# Antibody substitutions against the large polyvalent protein associated domain-containing protein of an unclassified Halobacteriovorax

Target: MKKSFTFASHNKAPERNIDSIKFEVKKYITRERKKKLPEGTDYWDFDCKIGADESVSEKIDLKEIGKNIDNLFTEGHSGFYLEILAKAAYKSNVKETTKKK

Starting antibody Fv, with heavy (HC) and light (LC) chains each numbered sequentially: VH: EVQLQESGPSLVKPSQTLSLTCSVTGDPVDRRIWSWIRKFPGNKLEYMGYIDGEGGTAYHPSLKSRISITRDTSKNQHYLQLSSVTTEDTATYYCANYGGLYWGEGTLVTVSA VL: DIVLTQSPATLSVTPGDSVSLSCRASQSIDKYLHWYQQKSHESPRLLIKYASTRISGIPSRFSGSGSGTDFTLSINSVETEDFGMYFCQQSDQQILTFGGGTKLEIK

A model of the two together, with the target as the first chain:
């Protein structure tokens, strides 16, 4: 996902639109985690970036997305840029003796 | 850093239109959601309305017939207009971002004959 | 409109006292309740967002709690710089409203 969001809403307060945005993001991550893993990998991990726009976006942990959206809104930004790129990963203490490519 | 400064007349006569300017520095005016809030004598706050990054507005229902919030991206300013004022509109007027993190210093407007 | 009722209207304390300020909403506003401080001749200062989230730079003696209709701002060991007005504000509805305020003053 590489997407710009706006907080504006036609029929509810901007703060209420944040919940809809967070739900959209959660739904995207859930869908990506259900995809078939490449051979030899254990789980889907994610590289995430967020900022007021793409040019000022910075890396964040996946679990910090909600907090960063809230902070951008509290600072009064009218929207933000969010990037979430899935990557296949290994568990740190798992041995892959037979599944390596 | 984002900074806000209100400007406009300190004295307005009843039935006239109150016009205030909020000058924004540190970010483009169309990149944020901007609000007007006023504080009456007796320390009561009223949230008057806001303008979003796309130029859409929302107003307090009691003010909806008299209020206009607008912006000018070339001057990096947003504006409050309040028509048909009475002495009950005497207040300190603030501009702020919607989330309430950045506030102007406020400007006292007195409505008096 | 959502009415926010703050109590007490005035709270007289000595520095070092711990206090609690109340805000009650006329209907459930979930967590969408925020706290502001305003000292004499100053603009409002945001303290707490979403009932309990302290804004960066706000001293840890300030804390918020509650959800639904009943909310509390607590100040542990009031300092002389804490005297002034305190307002709650809701953002559950498109029409934002403030409470009537609590004045925190020196005894």
């Amino acid at each position: 996902m590489k997407k710009s969001f706006t907080f504006a809403s036609h029929n509810k307060a901007p703060e209420r639109n944040i919940d809809s945005i967070k739900f959209e993001v959660k739904k995207y991550i859930t869908r990506e985690r259900k995809k078939k893993l490449p051979e030899g990998t254990d789980y889907w991990d994610f590289d995430c970036k967020i900022g007021a726009d793409e040019s000022v976006s910075e890396k964040i942990d996946l679990k910090e997305i909600g907090k960063n959206i809230d902070n951008l809104f509290t600072e009064g930004h009218s929207g933000f840029y969010l990037e979430i790129l899935a990557k296949a990963a290994y568990k740190s203490n798992v041995k892959e003796t037979t599944k390596k490519k | 850093e984002v900074q806000l400064q209100e400007s406009g007349p300190s004295l307005v006569k009843p039935s006239q239109t109150l016009s205030l300017t909020c000058s924004v520095t540190g970010d483009p005016v169309d990149r944020r959601i901007w609000s007007w809030i006023r504080k009456f004598p007796g320390n009561k706050l009223e949230y008057m309305g806001y303008i979003d990054g796309e130029g859409g507005t929302a107003y307090h229902p009691s003010l909806k017939s008299r209020i206009s919030i607008t912006r000018d991206t070339s001057k990096n300013q947003h504006y409050l207009q309040l028509s048909s004022v009475t002495t009950e509109d005497t207040a300190t007027y603030y501009c702020a971002n919607y989330g309430g993190l950045y506030w102007g210093e406020g400007t006292l407007v007195t409505v008096s004959a | 409109d959502i009415v926010l009722t703050q109590s007490p209207a005035t709270l007289s304390v000595t520095p070092g006292d711990s206090v609690s300020l109340s805000c009650r909403a006329s209907q459930s506003i979930d967590k969408y309740l925020h706290w502001y401080q305003q000292k004499s001749h100053e603009s409002p200062r945001l303290l707490i967002k979403y009932a309990s989230t302290r804004i960066s730079g706000i001293p840890s003696r300030f804390s918020g709690s509650g959800s639904g209709t009943d909310f509390t701002l607590s100040i542990n060991s009031v300092e002389t710089e804490d005297f002034g007005m305190y307002f709650c504000q809701q953002s559950d509805q498109q029409i934002l409203t403030f409470g009537g305020g609590t004045k925190l003053e020196i005894k």

All structures and outcomes here are computed rather than measured, so they are plausible but untested predictions.

## The CDR3 loops and target E15, R16 and T74

Design 1. What does LC S91P/D92S/Q94N do in CDR-L3?

Prediction: Computed affinity is about the same, so the starting design stays. LC P91 trades a hydrogen bond to target E15 for packing, LC S92 loses the salt bridge and backbone hydrogen bond to target R16, and LC 94 remains peripheral. LC D30 now pairs with that arginine, which may compensate.

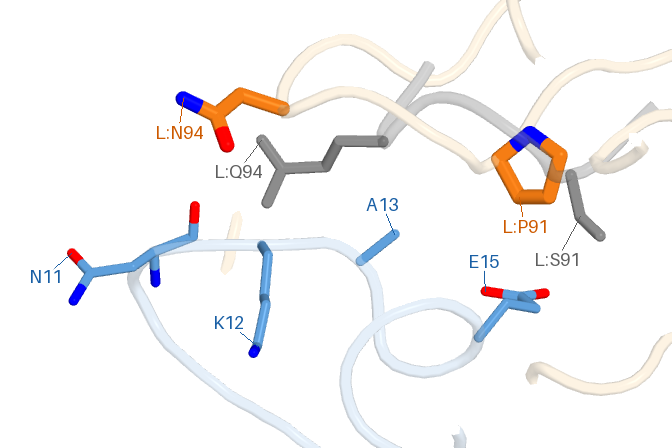
LC Q94N and S91P near target N11, K12, A13 and E15, with old side chains gray, new ones orange and target residues blue. Throughout, dashed lines are the polar contacts of just the one model drawn; the discussion ignores those that don't recur across predictions.

Design 2. How does HC D30E/G99S (CDR-H1, CDR-H3) with LC L96S (CDR-L3) fare?

Prediction: It is predicted to bind better, and all three substitutions are kept. Where glycine hardly reached target T74, HC S99 rests against it and hydrogen-bonds to its backbone. HC E30 only grazes target S78, and LC S96 has no lasting contact. Serine's small polar side chain at HC 99 is a plausible contributor, though it is not tested alone and LC K31 also gains a salt bridge to target D19.

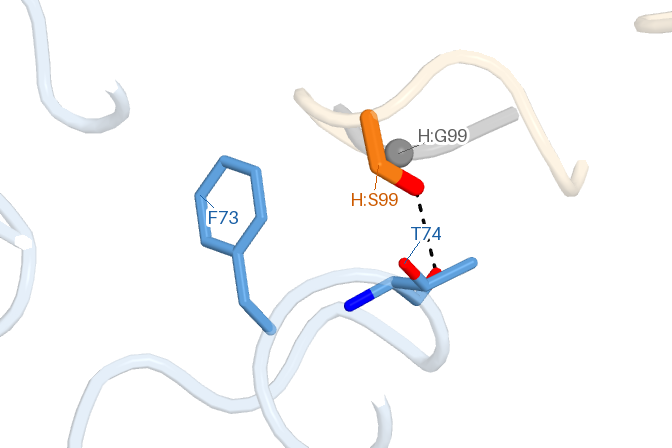
HC G99S beside target F73 and T74.

Design 3. What follows from HC Y98R in CDR-H3?

Prediction: Predicted affinity increases greatly, making this the best design so far. Tyrosine lay against target P14, E15 and F73 and hydrogen-bonded to the glutamate. Arginine preserves the packing on P14 and F73 and forms a salt bridge with E15. Its long hydrocarbon stem and positive tip probably suit this nonpolar patch beside an acid.

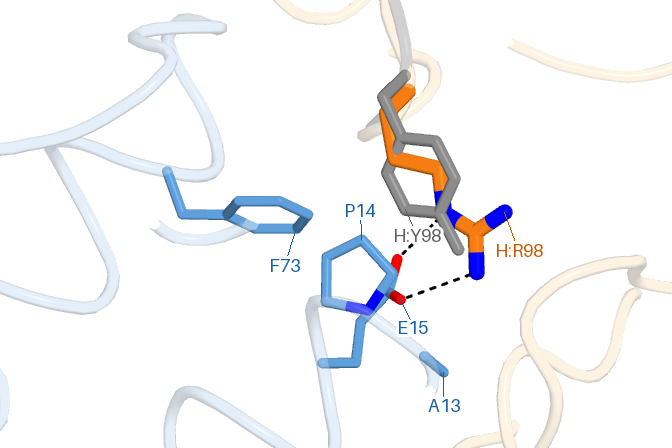
HC Y98R among target A13, P14, E15 and F73.

## Around target F73 to S78 and S9 to R16

Design 4. What is the effect of HC R32T/S99N (CDR-H1, CDR-H3) with LC D30P (CDR-L1)?

Prediction: The set is strongly disfavored by the calculation and is dropped. HC R32 spanned target E75, G76 and H77, whereas the shorter threonine reaches only G76. HC L101 and Y102 also lose contacts with target E75. These losses may outweigh the added hydrogen bond from HC N99 to the target F73 backbone. LC 30 stays marginal to target R16.

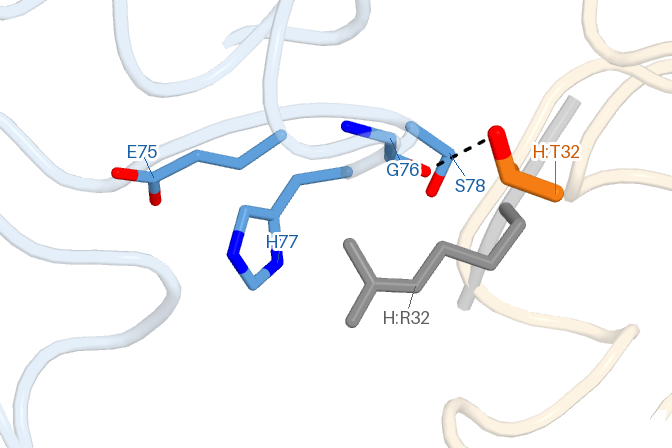
HC R32T beside target E75, G76, H77 and S78.

Design 5. How does LC S91A in CDR-L3 compare?

Prediction: Modelled binding is essentially unchanged, and serine stays. Both side chains rest on target E15. The serine's hydrogen bond to it had already gone when HC R98 arrived, which may explain why the hydroxyl is dispensable.

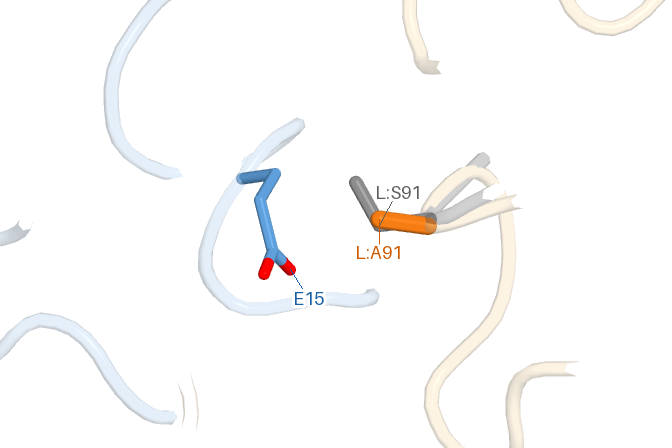
LC S91A next to target E15.

Design 6. What happens with HC G53S/S99L in CDR-H2 and CDR-H3?

Prediction: The pair is predicted to weaken binding and is not kept. HC L99 still lies against target F73 and T74 but has no hydroxyl to bond with the T74 backbone. HC I33 and Y50 lose their packing on target P14, so the added bulk may shift the fit. HC S53 only brushes target T6 and S78.

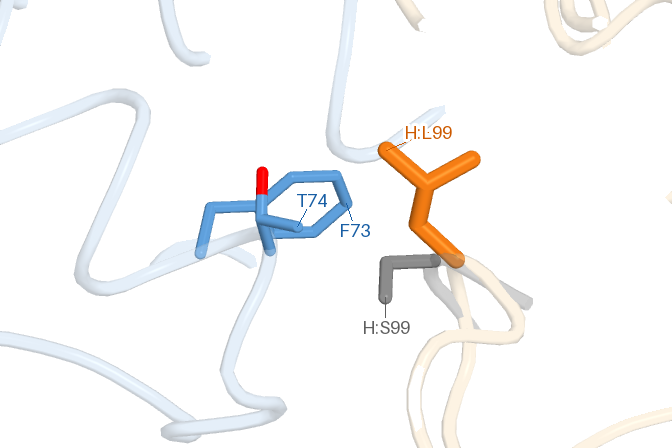
HC S99L beside target F73 and T74.

Design 7. What does HC R32Y (CDR-H1) with LC Q94I (CDR-L3) do?

Prediction: The calculation has no clear preference, and neither is adopted. HC Y32 holds on to target G76 but lets go of E75 and H77. LC I94 keeps the packing on target N11 and K12 without glutamine's hydrogen bonds to the target backbone at S9 and H10. The lost contacts do not explain the even result.

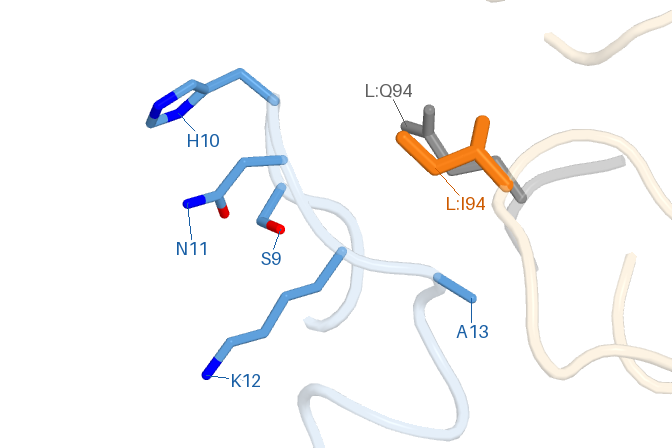
LC Q94I along target S9 to A13.

Design 8. How does HC I33P/Y102T (CDR-H1, CDR-H3) with LC S91D (CDR-L3) fare?

Prediction: It is predicted to bind far worse and is discarded. The antibody cannot be placed reliably, so its new contacts are unknown. Previously, HC I33 sat against target A8, P14 and S78, HC Y102 bonded to target E75, and LC S91 touched target E15. Proline may distort its loop and aspartate may repel that glutamate, but neither effect is isolated.

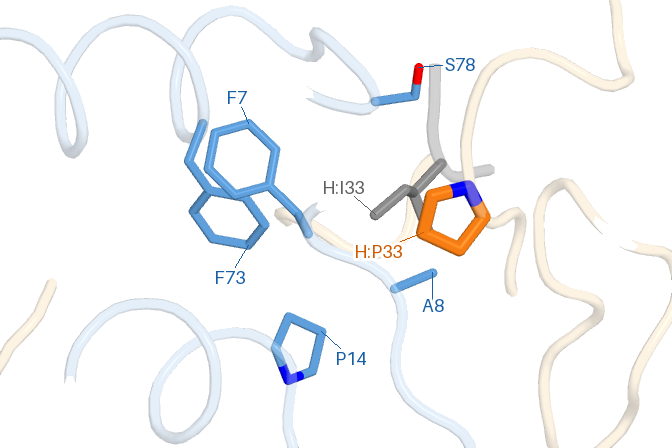
HC I33P with target F7, A8, P14, F73 and S78.

Design 9. What follows from HC R31L/R32Q/Y50G in CDR-H1 and CDR-H2?

Prediction: Predicted affinity decreases, so the best design so far stands. HC L31 cannot form the salt bridge to target D53, HC Q32 retains only target G76, and HC G50 has no ring to cover target P14. The cost may come from losing polar and nonpolar contacts together.

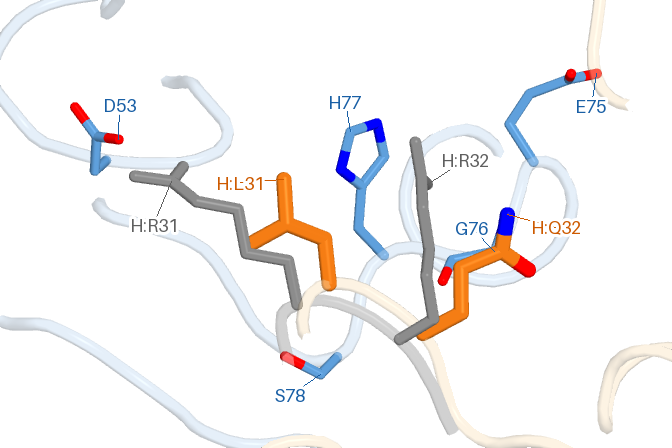
HC R32Q and R31L near target D53 and E75 to S78.

## CDR-H2, CDR-L3 and neighboring loops

Design 10. What is the effect of HC A58V/Y102N (CDR-H2, CDR-H3) with LC S91A (CDR-L3)?

Prediction: The combination is favored by the calculation and carried forward. HC 58 has no stable target contact before or after, HC N102 gives up tyrosine's hydrogen bond and packing with target E75, and LC A91 still touches target E15. LC K49 gains a hydrogen bond to target T74, but it also did so in design 5 without benefit. The contacts leave this gain unexplained.

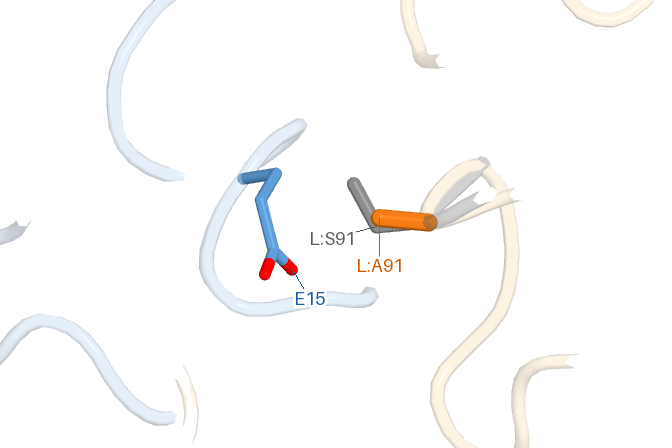
LC S91A beside target E15.

Design 11. How does HC E54G (CDR-H2) with LC Q94E (CDR-L3) compare?

Prediction: Expected affinity holds steady, and neither is kept. HC 54 loses only a glancing contact with target T6. LC E94 stays against target N11 and K12 but, lacking an amide donor, no longer bonds to the target backbone at S9 and H10.

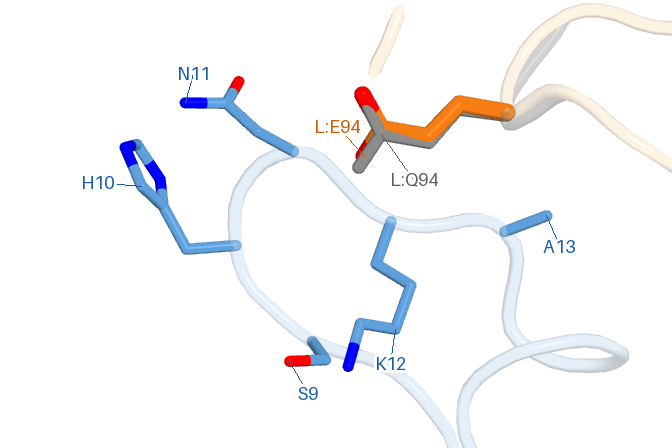
LC Q94E along target S9 to A13.

## CDR-H1, the CDR3 loops and their target surfaces

Design 12. What happens with HC R31T in CDR-H1?

Prediction: It is predicted to bind about equally well, and arginine stays. Threonine loses the salt bridge to target D53 while its main chain still hydrogen-bonds to target S78. This suggests that the salt bridge adds little.

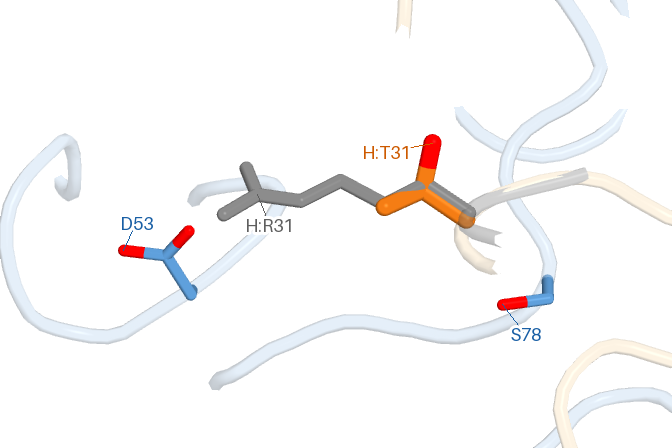
HC R31T with target D53 and S78.

Design 13. What does HC S99Q/L101V do in CDR-H3?

Prediction: It is predicted to weaken binding and is set aside. The longer HC Q99 leaves target T74 and bonds instead to the target backbone at F73 and H77, while HC V101 keeps leucine's contact with target T74. HC R98 loses its packing on target F73, and HC N97 on target G76, suggesting a less snug loop.

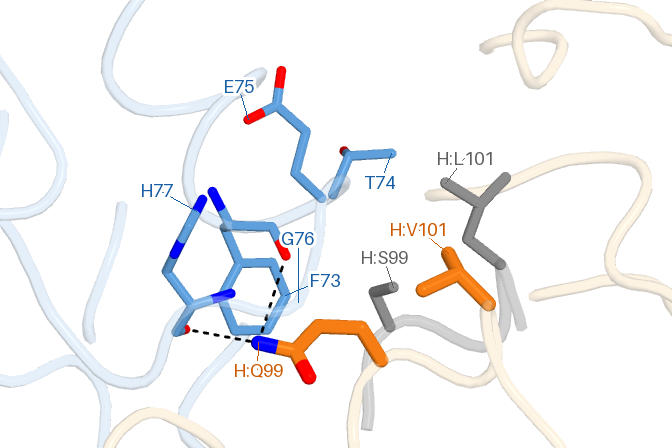
HC S99Q and L101V beside target F73 to H77.

Design 14. How does HC R31I/R32S/R98G in CDR-H1 and CDR-H3 fare?

Prediction: Predicted affinity decreases sharply, and none is retained. HC I31 keeps the backbone bonds to target S78 but loses target D53, and HC S32 only skims target G76 to S78. HC G98 forfeits the salt bridge to target E15 and the packing on P14 and F73. Designs 3 and 12 suggest that HC 98 matters more than HC 31, though HC 32 may contribute.

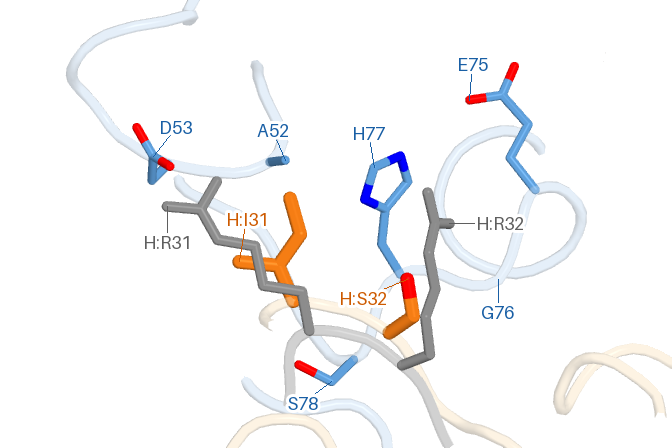
HC R31I and R32S near target A52, D53 and E75 to S78.

Design 15. What follows from LC Q94M in CDR-L3?

Prediction: Computed binding is much the same, so glutamine remains. Methionine lies along target H10, N11 and K12 without the backbone hydrogen bonds. As with isoleucine and glutamate, packing appears to suffice here.

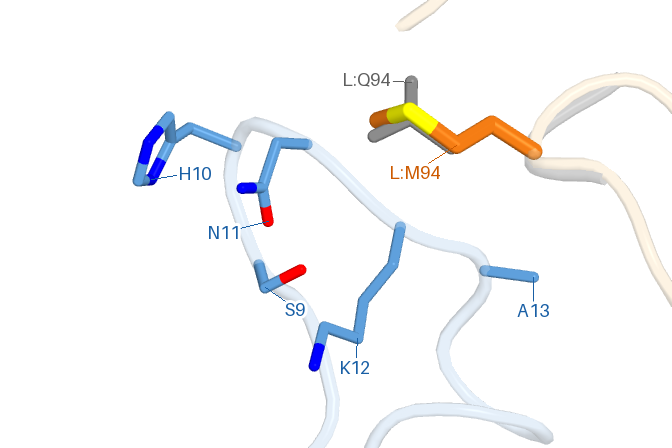
LC Q94M along target S9 to A13.

Design 16. What is the effect of HC D27T/P28S in CDR-H1?

Prediction: The pair is predicted to strengthen binding and is kept. Neither position has a persistent target contact before or after. Nearby, HC R32 switches its hydrogen bond from the target E75 backbone to target H77, and HC I33 loses target A8. Removing a charge and a rigid proline may let the loop settle differently, but the contacts give no clear reason.

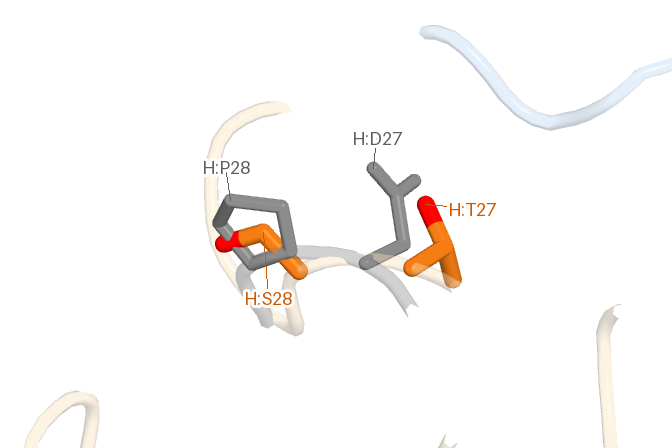
HC D27T and P28S, with no target residue close enough to draw.

## What this target wants from a binder

Design 16 is the best overall and is predicted to bind far better than the start, with a confidently modelled interface. It carries HC D27T/P28S/D30E/A58V/Y98R/G99S/Y102N and LC S91A/L96S.

Final sequence: VH: EVQLQESGPSLVKPSQTLSLTCSVTGTSVERRIWSWIRKFPGNKLEYMGYIDGEGGTVYHPSLKSRISITRDTSKNQHYLQLSSVTTEDTATYYCANRSGLNWGEGTLVTVSA VL: DIVLTQSPATLSVTPGDSVSLSCRASQSIDKYLHWYQQKSHESPRLLIKYASTRISGIPSRFSGSGSGTDFTLSINSVETEDFGMYFCQQADQQISTFGGGTKLEIK

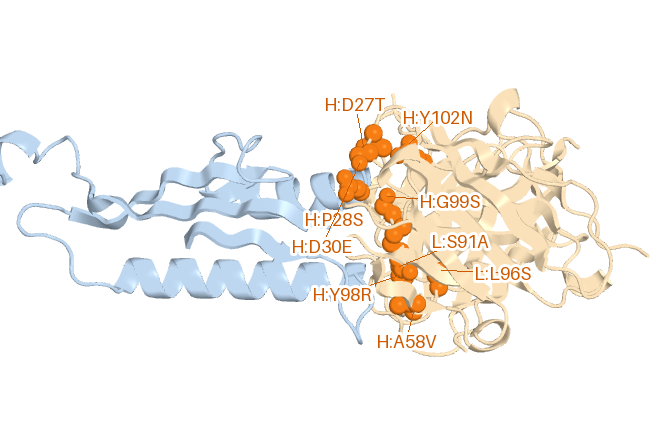
The final complex, with the target pale blue, the binder pale orange and side chains that differ from the start as orange spheres.

The predictions most clearly favor arginine at HC 98, pairing with target E15 while covering P14 and F73. At HC 99 they favor a small hydrogen-bond donor facing target T74. Every design with a larger residue there fares worse, although each carries other substitutions.

Around this center, the favored design places nonpolar HC I33 on target P14 and S78, and long, polar HC R32 on target G76 and H77, though tyrosine appears tolerable at HC 32. LC K31 and D92 complement the charges of target D19 and R16, while aromatic LC Y32 and Y50 and small LC A91 flank target E15. LC 94 accepts varied side chains, and HC 31 accepts threonine.

The predictions argue against stripping the side chain from HC 98, enlarging HC 99, placing serine, threonine or glutamine at HC 32, and combining proline at HC 33 with an acid at LC 91. Each of these cautions is inferred from substitutions made together.